The starting design was a 113-residue nanobody against glycine cleavage system H protein 1 from Pseudomonas aeruginosa.

Target sequence: MSKLRFTTDHEWLRQDDDGLLTVGITAYAQDALGDVVFVQLPELGEHAAGSEVAVLESVKAASNILMPLDGEVVAINDALPDAPELVNQDPLGEAWFFRFRPADAGAWEKLLDQAAYDRLLNANADA

Starting nanobody: DVQLQASGGGSVQAGGSLRLSCVASQNDIKDFAMGWYRQVPGSQRERVALIQGTYIKYAGSVEGRFTISRDNAKNSIYLQMNNLKPEDSAVYYCRAIDDGDYWGQGTQVTVSS

Predicted structure:
């Protein structure tokens, strides 16, 4: 089974060995945003799915990162506020945003797999 | 625990072509995010090409000249590099991302003018 899942808001989630989920934005989302100049990361602690937990600003636009599932943010990537350009340089690796413990481990299965995310991207390109 | 082996580097004259290959030690790479990166000594590693599902993205400096492809049956990705320029000279690395972040050993590409 793939360890990567996605949201309709262009977030990727990686399932780590310790049951934590690492969150960032997809390469598609990074490309659409352009040059990122500001990142605000979530506060540690519990957040409800759909709440606005982070902010990205580019020269083109501002965007919110939504909490993908109910859970507890346990770590943030402190490098990002000091070096927002990491989001452009390595969105799938060094520019992870936060790690959280999902409240319900079964919610992972409801996230988009790669095929479903590919279909979402195709539908957006047609719009 | 994925091991990646890159090959296909070498020396070419400007305008020439090379094809890099990267073979994964495990089967089932179809859902990995994979890519090619390059590094010149003293510089940061630069993303050259990425494939994530059906999404493919190139660095602006190589777009139109380089093509990434994936062959799931051979557990491999490739980088076809055409119209090579001296500034393309670097060590090239393949990368895979799934449950972890895995890097291959580099393969040297040298383009002389």
């Amino acid at each position: 089974m793939s360890k990567l899942r996605f949201t309709t808001d262009h977030e990727w989630l990686r399932q780590d060995d310790d049951g934590l989920l690492t969150v960032g934005i997809t390469a598609y989302a990074q490309d659409a945003l352009g040059d990122v100049v500001f990142v605000q990361l979530p506060e540690l602690g519990e957040h409800a799915a759909g709440s606005e937990v982070a902010v990205l600003e580019s020269v083109k636009a501002a965007s919110n990162i939504l909490m993908p599932l109910d859970g507890e943010v346990v770590a943030i990537n402190d490098a990002l506020p000091d070096a927002p350009e990491l989001v452009n340089q390595d969105p799938l690796g060094e520019a992870w945003f936060f790690r959280f413990r999902p409240a319900d481990a079964g919610a992972w299965e409801k996230l988009l797999d790669q095929a479903a995310y590919d279909r979402l991207l195709n539908a957006n390109a047609d719009a | 625990d994925v091991q990646l082996q890159a090959s296909g580097g070498g020396s070419v004259q400007a305008g020439g072509s090379l094809r890099l290959s990267c073979v994964a030690s495990q089967n089932d790479i179809k859902d990995f995010a994979m890519g090619w990166y390059r590094q010149v000594p003293g510089s940061q590693r630069e993303r050259v090409a990425l494939i994530q599902g059906t999404y493919i993205k190139y660095a602006g400096s190589v777009e139109g000249r380089f093509t990434i492809s994936r062959d799931n049956a051979k557990n491999s990705i490739y980088l076809q590099m055409n119209n090579l320029k001296p500034e393309d000279s670097a060590v090239y690395y393949c990368r895979a991302i799934d449950d972890g972040d895995y890097w291959g050993q580099g393969t040297q590409v040298t383009v002389s003018s």

All structures and binding changes described here were predicted by computation, and none was observed experimentally.

The nanobody gathered Leu50, Gln52 and Ile97 around Leu92 in a target loop. Its CDR2 met the target's helices through Thr54, Tyr55 and Lys57, while binder Asp31 in CDR1 and Asp98 and Asp99 in CDR3 lay along the target's N-terminus. Binder Arg95 formed a salt bridge with target Asp90, and framework Arg47 hydrogen-bonded to target Gln30.

## Mutant 1

The changes p.Gln52Val and p.Thr54Tyr replaced CDR2 residues that touched target Leu92 and Asp118, respectively. The result was a large predicted loss against the starting design. No reliable binding arrangement emerged, so neither change could be singled out.

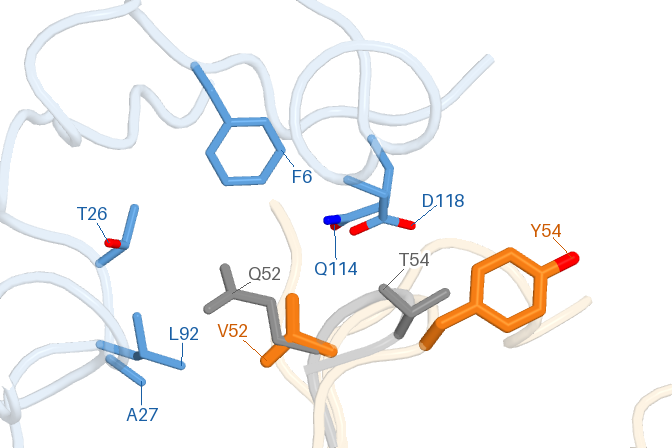
The changes p.Gln52Val and p.Thr54Tyr are overlaid on the earlier pose near target Leu92 and Asp118, with old side chains gray, new ones orange and target residues blue. These views use one predicted model apiece and draw its polar contacts as dashes; a bond that most other predictions lack is treated as absent in the text.

## Mutant 2

Here p.Gln52Leu altered a contact with target Leu92, and p.Asp99Arg replaced an aspartate lying against target Lys3, near the like-charged Asp17. The pair was predicted to destabilize the complex greatly. The nanobody could not be placed with confidence, leaving any benefit from relieving the charge repulsion unknown.

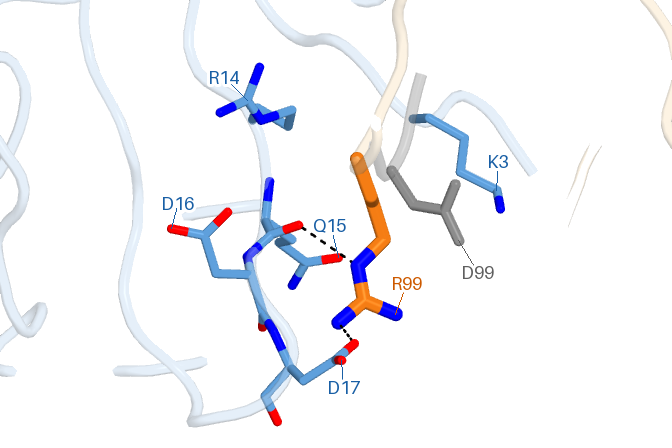
The change p.Asp99Arg is shown near target Lys3 and Asp17.

## Mutant 3

In CDR2, p.Lys57Tyr replaced a lysine that formed a salt bridge with target Asp31. This mutant was predicted to bind more tightly and became the running best. Tyr57 rested against the same aspartate, while binder Arg47 gained a hydrogen bond to the target's Asn88 backbone and contact with Pro91. The ring may have seated the nanobody better, outweighing the lost charge pair.

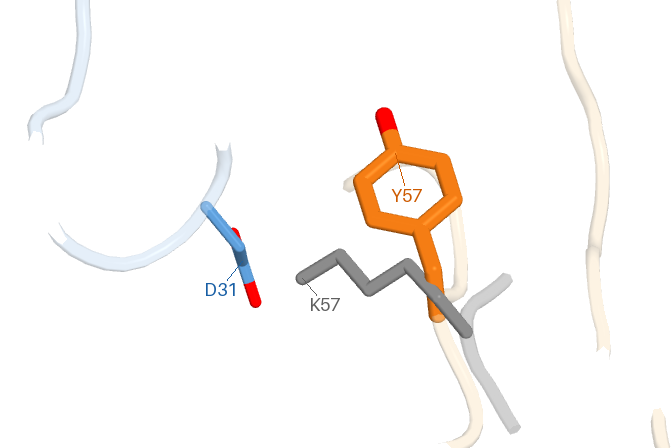
The change p.Lys57Tyr is shown beside target Asp31.

## Mutant 4

This mutant combined p.Lys30Arg, at a CDR1 position without a lasting target contact, and p.Arg95Lys, at the salt bridge to target Asp90. It underperformed the running best by a wide margin in silico and gave no dependable pose. Lysine may have lacked arginine's reach and hydrogen-bonding geometry, although that change was not isolated.

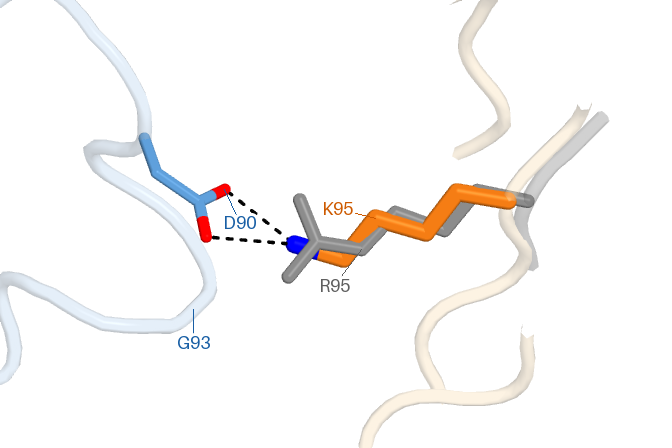
The change p.Arg95Lys is shown with target Asp90 and Gly93.

## Mutant 5

In CDR1, p.Ala33Pro replaced an alanine that only grazed target Leu92. Predicted affinity was essentially unchanged, and the running best kept alanine. Proline made fuller contact with target Leu4 and Leu92, but that added packing brought no clear advantage.

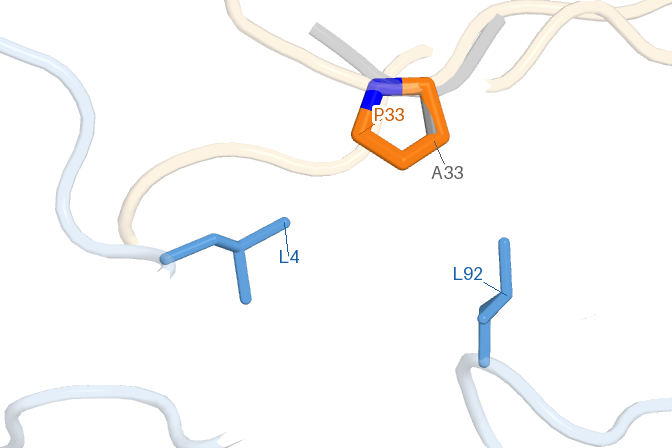
The change p.Ala33Pro is shown beside target Leu4 and Leu92.

## Mutant 6

Next came p.Gln52Tyr with p.Tyr55Phe. In the running best, Gln52 touched target Leu92 and hydrogen-bonded to the Ala27 backbone, while Tyr55 lay against target Ala27, Tyr28 and Asp31, hydrogen-bonding to the last. The pair was expected to reduce affinity sharply, and its placement was uncertain. Crowding at position 52 or lost hydrogen bonds could have contributed.

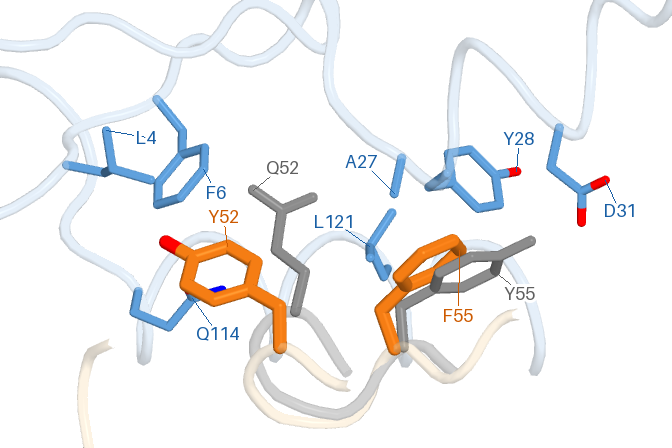
The changes p.Gln52Tyr and p.Tyr55Phe are overlaid on the earlier pose near target Ala27, Tyr28 and Asp31.

## Mutant 7

The single change p.Thr54Trp replaced a threonine that touched target Asp118 and made a backbone hydrogen bond with it. A large predicted loss followed, with no convincing model of the complex. The indole was probably too bulky for a site so close to the target helix.

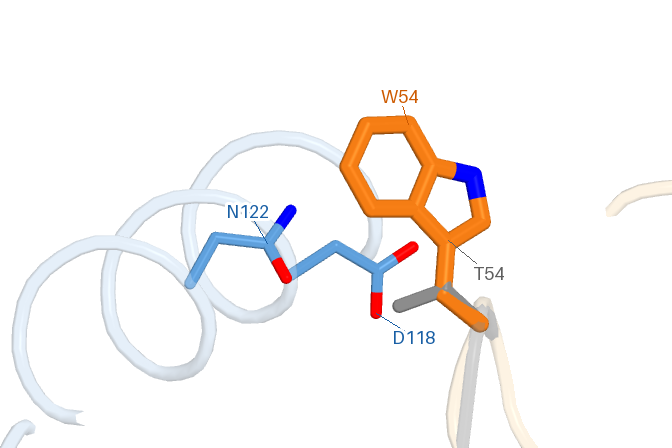
The change p.Thr54Trp is shown near target Asp118 and Asn122.

## Mutant 8

This mutant paired p.Phe32Tyr, at a CDR1 residue with no persistent target contact, and p.Thr54Ser, beside target Asp118. It was predicted to bind far more tightly, and both changes joined Tyr57 in the running best. Ser54 kept the backbone hydrogen bond and added a side-chain bond to target Asp118, while binder Asp98 gained a hydrogen bond to target Ser2. Tyr32 still had no steady partner. Serine offered the more visible explanation, but an indirect effect of Tyr32 remained possible.

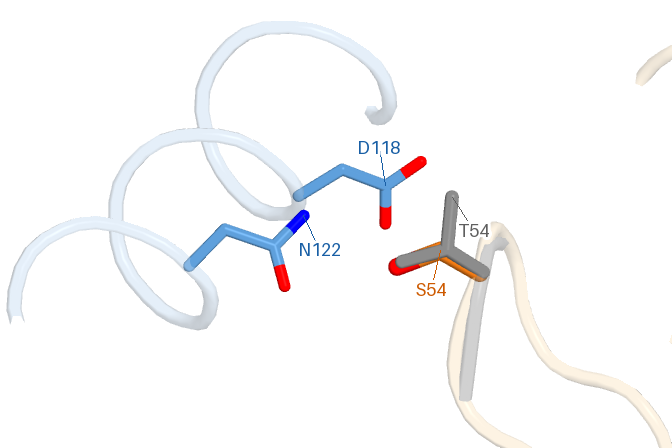
The change p.Thr54Ser is shown near target Asp118 and Asn122.

## Mutant 9

In CDR2, p.Leu50Ala shortened a side chain touching target Leu92, and p.Gly53Arg replaced a glycine that brushed target Gln114 and Asp118. Together they were predicted to destabilize the complex severely. With no trustworthy pose, lost hydrophobic contact and crowding against the helix were only plausible explanations.

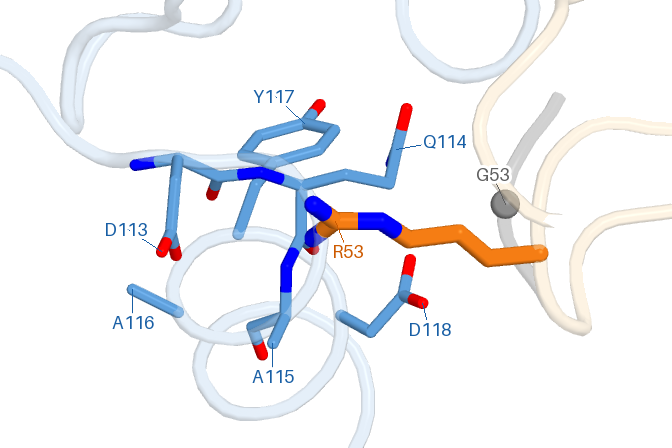
The change p.Gly53Arg is overlaid on the earlier pose near target Gln114 and Asp118.

## Mutant 10

Here p.Leu50Tyr, next to target Leu92, accompanied p.Asp98Glu, at an aspartate hydrogen-bonded to target Ser2 and the Lys3 backbone. The mutant was predicted to bind far more weakly and found no clear docking position. Either larger side chain could have disturbed a close fit.

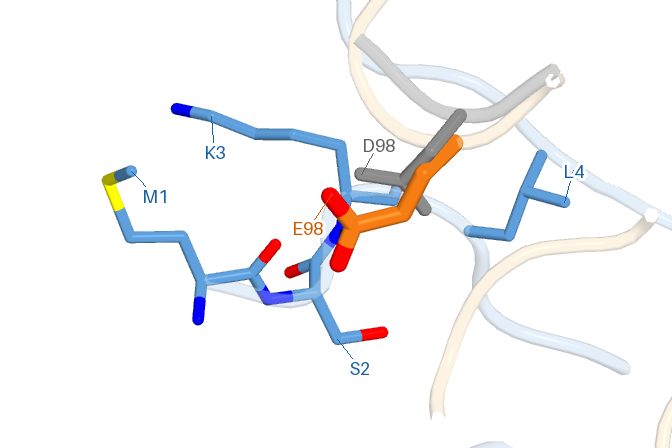
The change p.Asp98Glu is shown with target Ser2, Lys3 and Leu4.

## Mutant 11

The changes p.Gly53Leu and p.Ser54Tyr replaced the glycine skimming target Gln114 and Asp118 and the serine hydrogen-bonded to Asp118. The predicted loss was large, and the binding geometry was unresolved. This turn of CDR2 probably lacked room for the combined bulk.

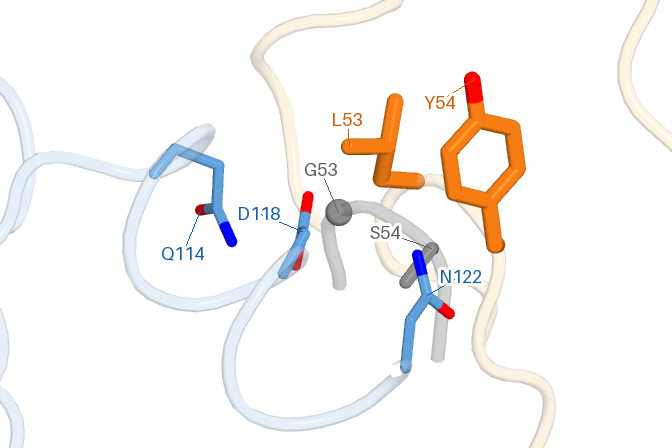
The changes p.Gly53Leu and p.Ser54Tyr are shown near target Gln114, Asp118 and Asn122.

## Mutant 12

With p.Tyr57Lys, the tyrosine resting on target Asp31 reverted to lysine. This was expected to reduce affinity. The salt bridge returned, but binder Arg47 lost its contacts with target Asn88 and Pro91, and Ser54 lost its side-chain bond to target Asp118. That supported the idea that Tyr57 helped seat other parts of the interface.

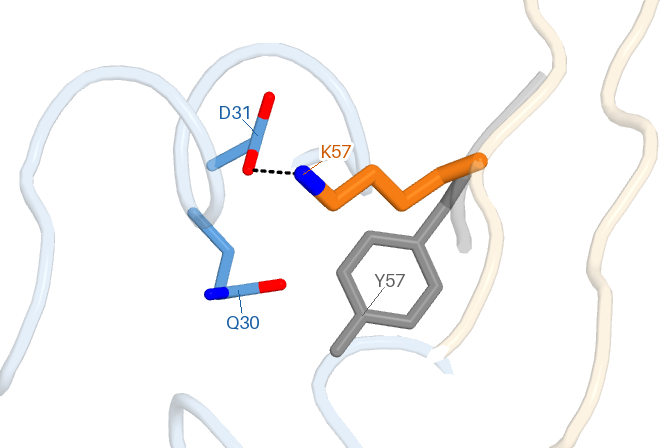
The change p.Tyr57Lys is shown beside target Gln30 and Asp31.

## Mutant 13

The change p.Leu50Phe put an aromatic ring where leucine met target Leu92. It underperformed the running best in silico. Phe50 still touched that residue, so the contacts alone did not explain the loss, though a flat ring may have fitted less well than a branched chain.

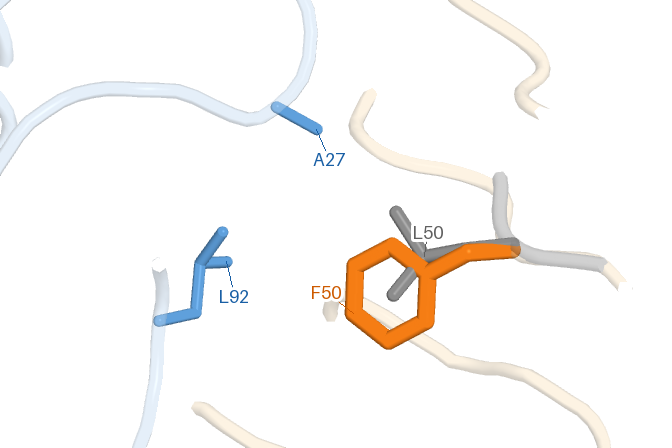
The change p.Leu50Phe is shown with target Ala27 and Leu92.

## Mutant 14

In CDR3, p.Asp98Gln replaced the aspartate hydrogen-bonded to target Ser2 and the Lys3 backbone. The mutant was predicted to bind more weakly. Gln98 kept the backbone bond and still touched target Ser2, but no longer hydrogen-bonded to it. The shorter, charged aspartate seemed better matched to this site.

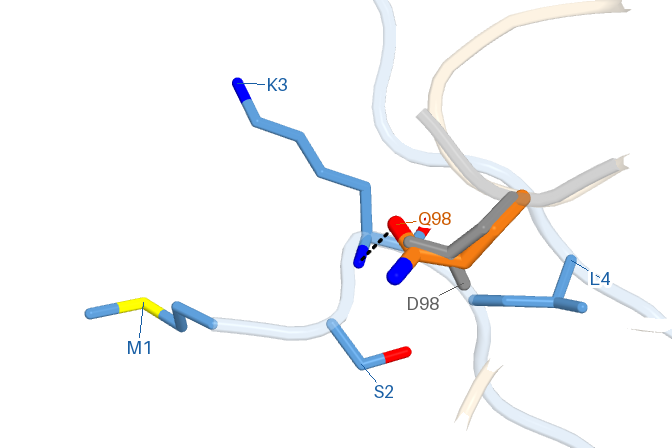
The change p.Asp98Gln is shown with target Ser2 and Lys3.

## Mutant 15

This time p.Leu50Tyr was made alone, at the contact with target Leu92. It produced a large predicted loss, even though Tyr50 reached target Ala27 as well as Leu92. Tyrosine fared worse than phenylalanine, perhaps because it added a poorly accommodated hydroxyl to an already awkward ring.

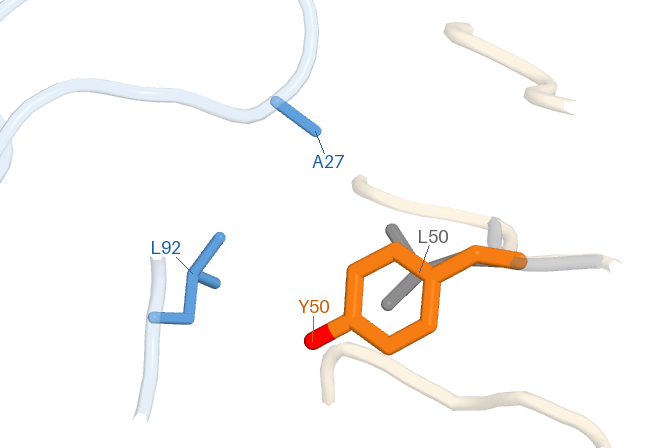
The change p.Leu50Tyr is shown with target Ala27 and Leu92.

## Mutant 16

The change p.Tyr55Asn removed the ring that lay against target Ala27 and Tyr28 and hydrogen-bonded to target Asp31. Predicted binding stayed about level, and the change was not kept. Asn55 hydrogen-bonded to target Asp118 instead, and binder Tyr57 took up contact with target Ala27 and Tyr28. These gains apparently offset the losses, which included Arg47's contacts with target Asn88 and Pro91 and Gln52's bond to target Ala27.

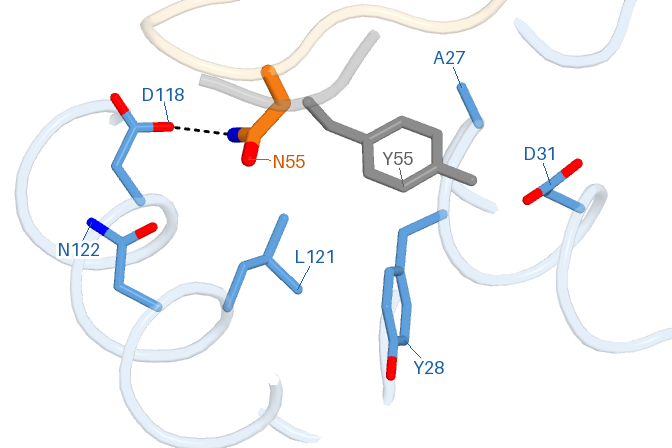
The change p.Tyr55Asn is shown among target Ala27, Tyr28, Asp31 and Asp118.

## Mutant 17

On the binder, p.Asp31Leu altered a contact with target Ser2, and p.Leu50Ile altered one with target Leu92. The pair was expected to reduce affinity greatly and yielded no credible pose. Isoleucine's different branching may have mattered, but so might the loss of charge in CDR1.

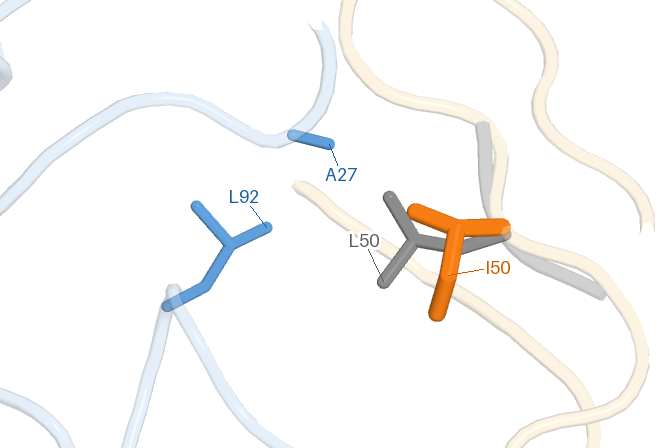
The change p.Leu50Ile is shown with target Ala27 and Leu92.

## Mutant 18

This mutant combined p.Ser54Arg, at the serine bonded to target Asp118, with p.Asp101His, at a CDR3 residue in marginal contact with target Gly93. It underperformed heavily in silico and could not be positioned reliably. Arginine's size may have outweighed any attraction to the aspartate, although the histidine's role was unknown.

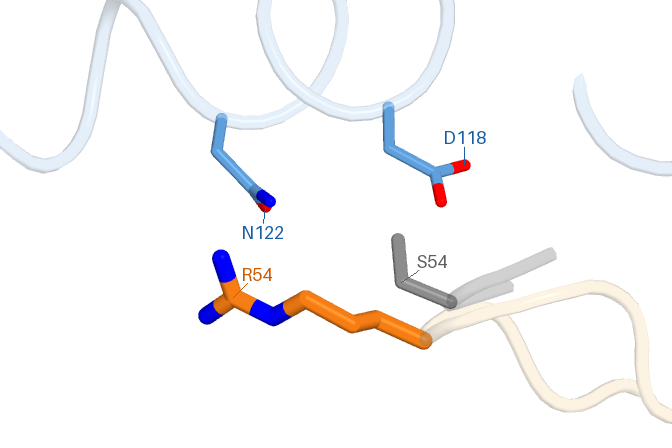
The change p.Ser54Arg is overlaid on the earlier pose near target Asp118 and Asn122.

## Mutant 19

Here p.Ala33Pro, at the alanine grazing target Leu92, came with p.Ser54Ala, at the serine bonded to target Asp118. The pair gave a predicted gain and became the running best. Pro33 nestled against target Leu4 and Leu92, and Ala54 kept the backbone bond to target Asp118 while giving up the side-chain one.

Binder Asp31 shifted from target Ser2 to Gln114, binder Tyr32 and Asp98 gained contact with target Ser2 and Leu4, respectively, and Arg47 lost touch with target Pro91. Proline alone had been neutral in an earlier background, so the gain may have come from alanine or from the combination.

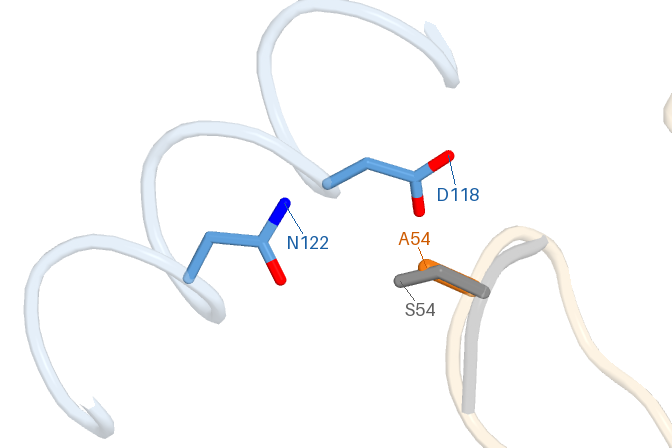
The change p.Ser54Ala is shown near target Asp118 and Asn122.

## What the predictions favored

Mutant 19 was the best design overall and was predicted to bind far more tightly than the start, with a confidently modelled interface. It carried p.Phe32Tyr, p.Ala33Pro, p.Thr54Ala and p.Lys57Tyr.

Final nanobody: DVQLQASGGGSVQAGGSLRLSCVASQNDIKDYPMGWYRQVPGSQRERVALIQGAYIYYAGSVEGRFTISRDNAKNSIYLQMNNLKPEDSAVYYCRAIDDGDYWGQGTQVTVSS

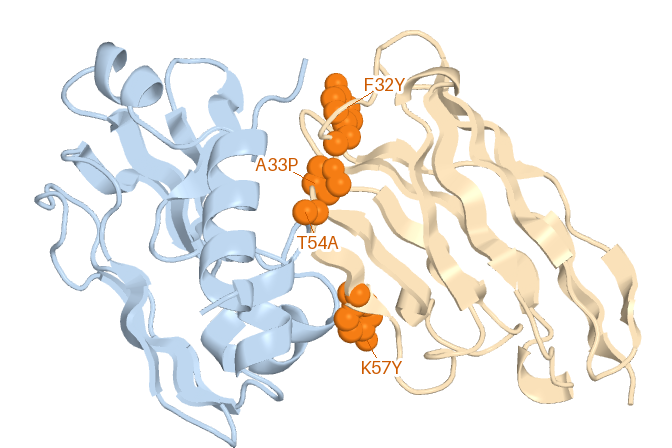
The final complex is shown with the target pale blue, the binder pale orange and side chains that differ from the start as orange spheres.

The predictions favored a close fit around target Leu92, supplied by binder Pro33, Leu50, Gln52 and Ile97, with leucine preferred over aromatics at position 50. Against target Asp118, they favored a small residue at binder position 54 that preserved the backbone hydrogen bond, with no need for a hydroxyl. Beside target Asp31, tyrosine at position 57 beat a salt-bridging lysine, whereas position 55 accepted either tyrosine or asparagine.

Polar contacts completed the site. Binder Asp98 suited the target's N-terminus better than glutamine did, Arg95 paired with target Asp90, and Arg47 hydrogen-bonded to target Gln30 and Asn88, though neither arginine was tested alone.

The clearest things to avoid were bulk at binder position 54 and rings at position 50. Replacing Gln52 or Gly53 also accompanied large predicted losses, but always alongside another change, so the case for keeping glutamine and glycine there was less certain.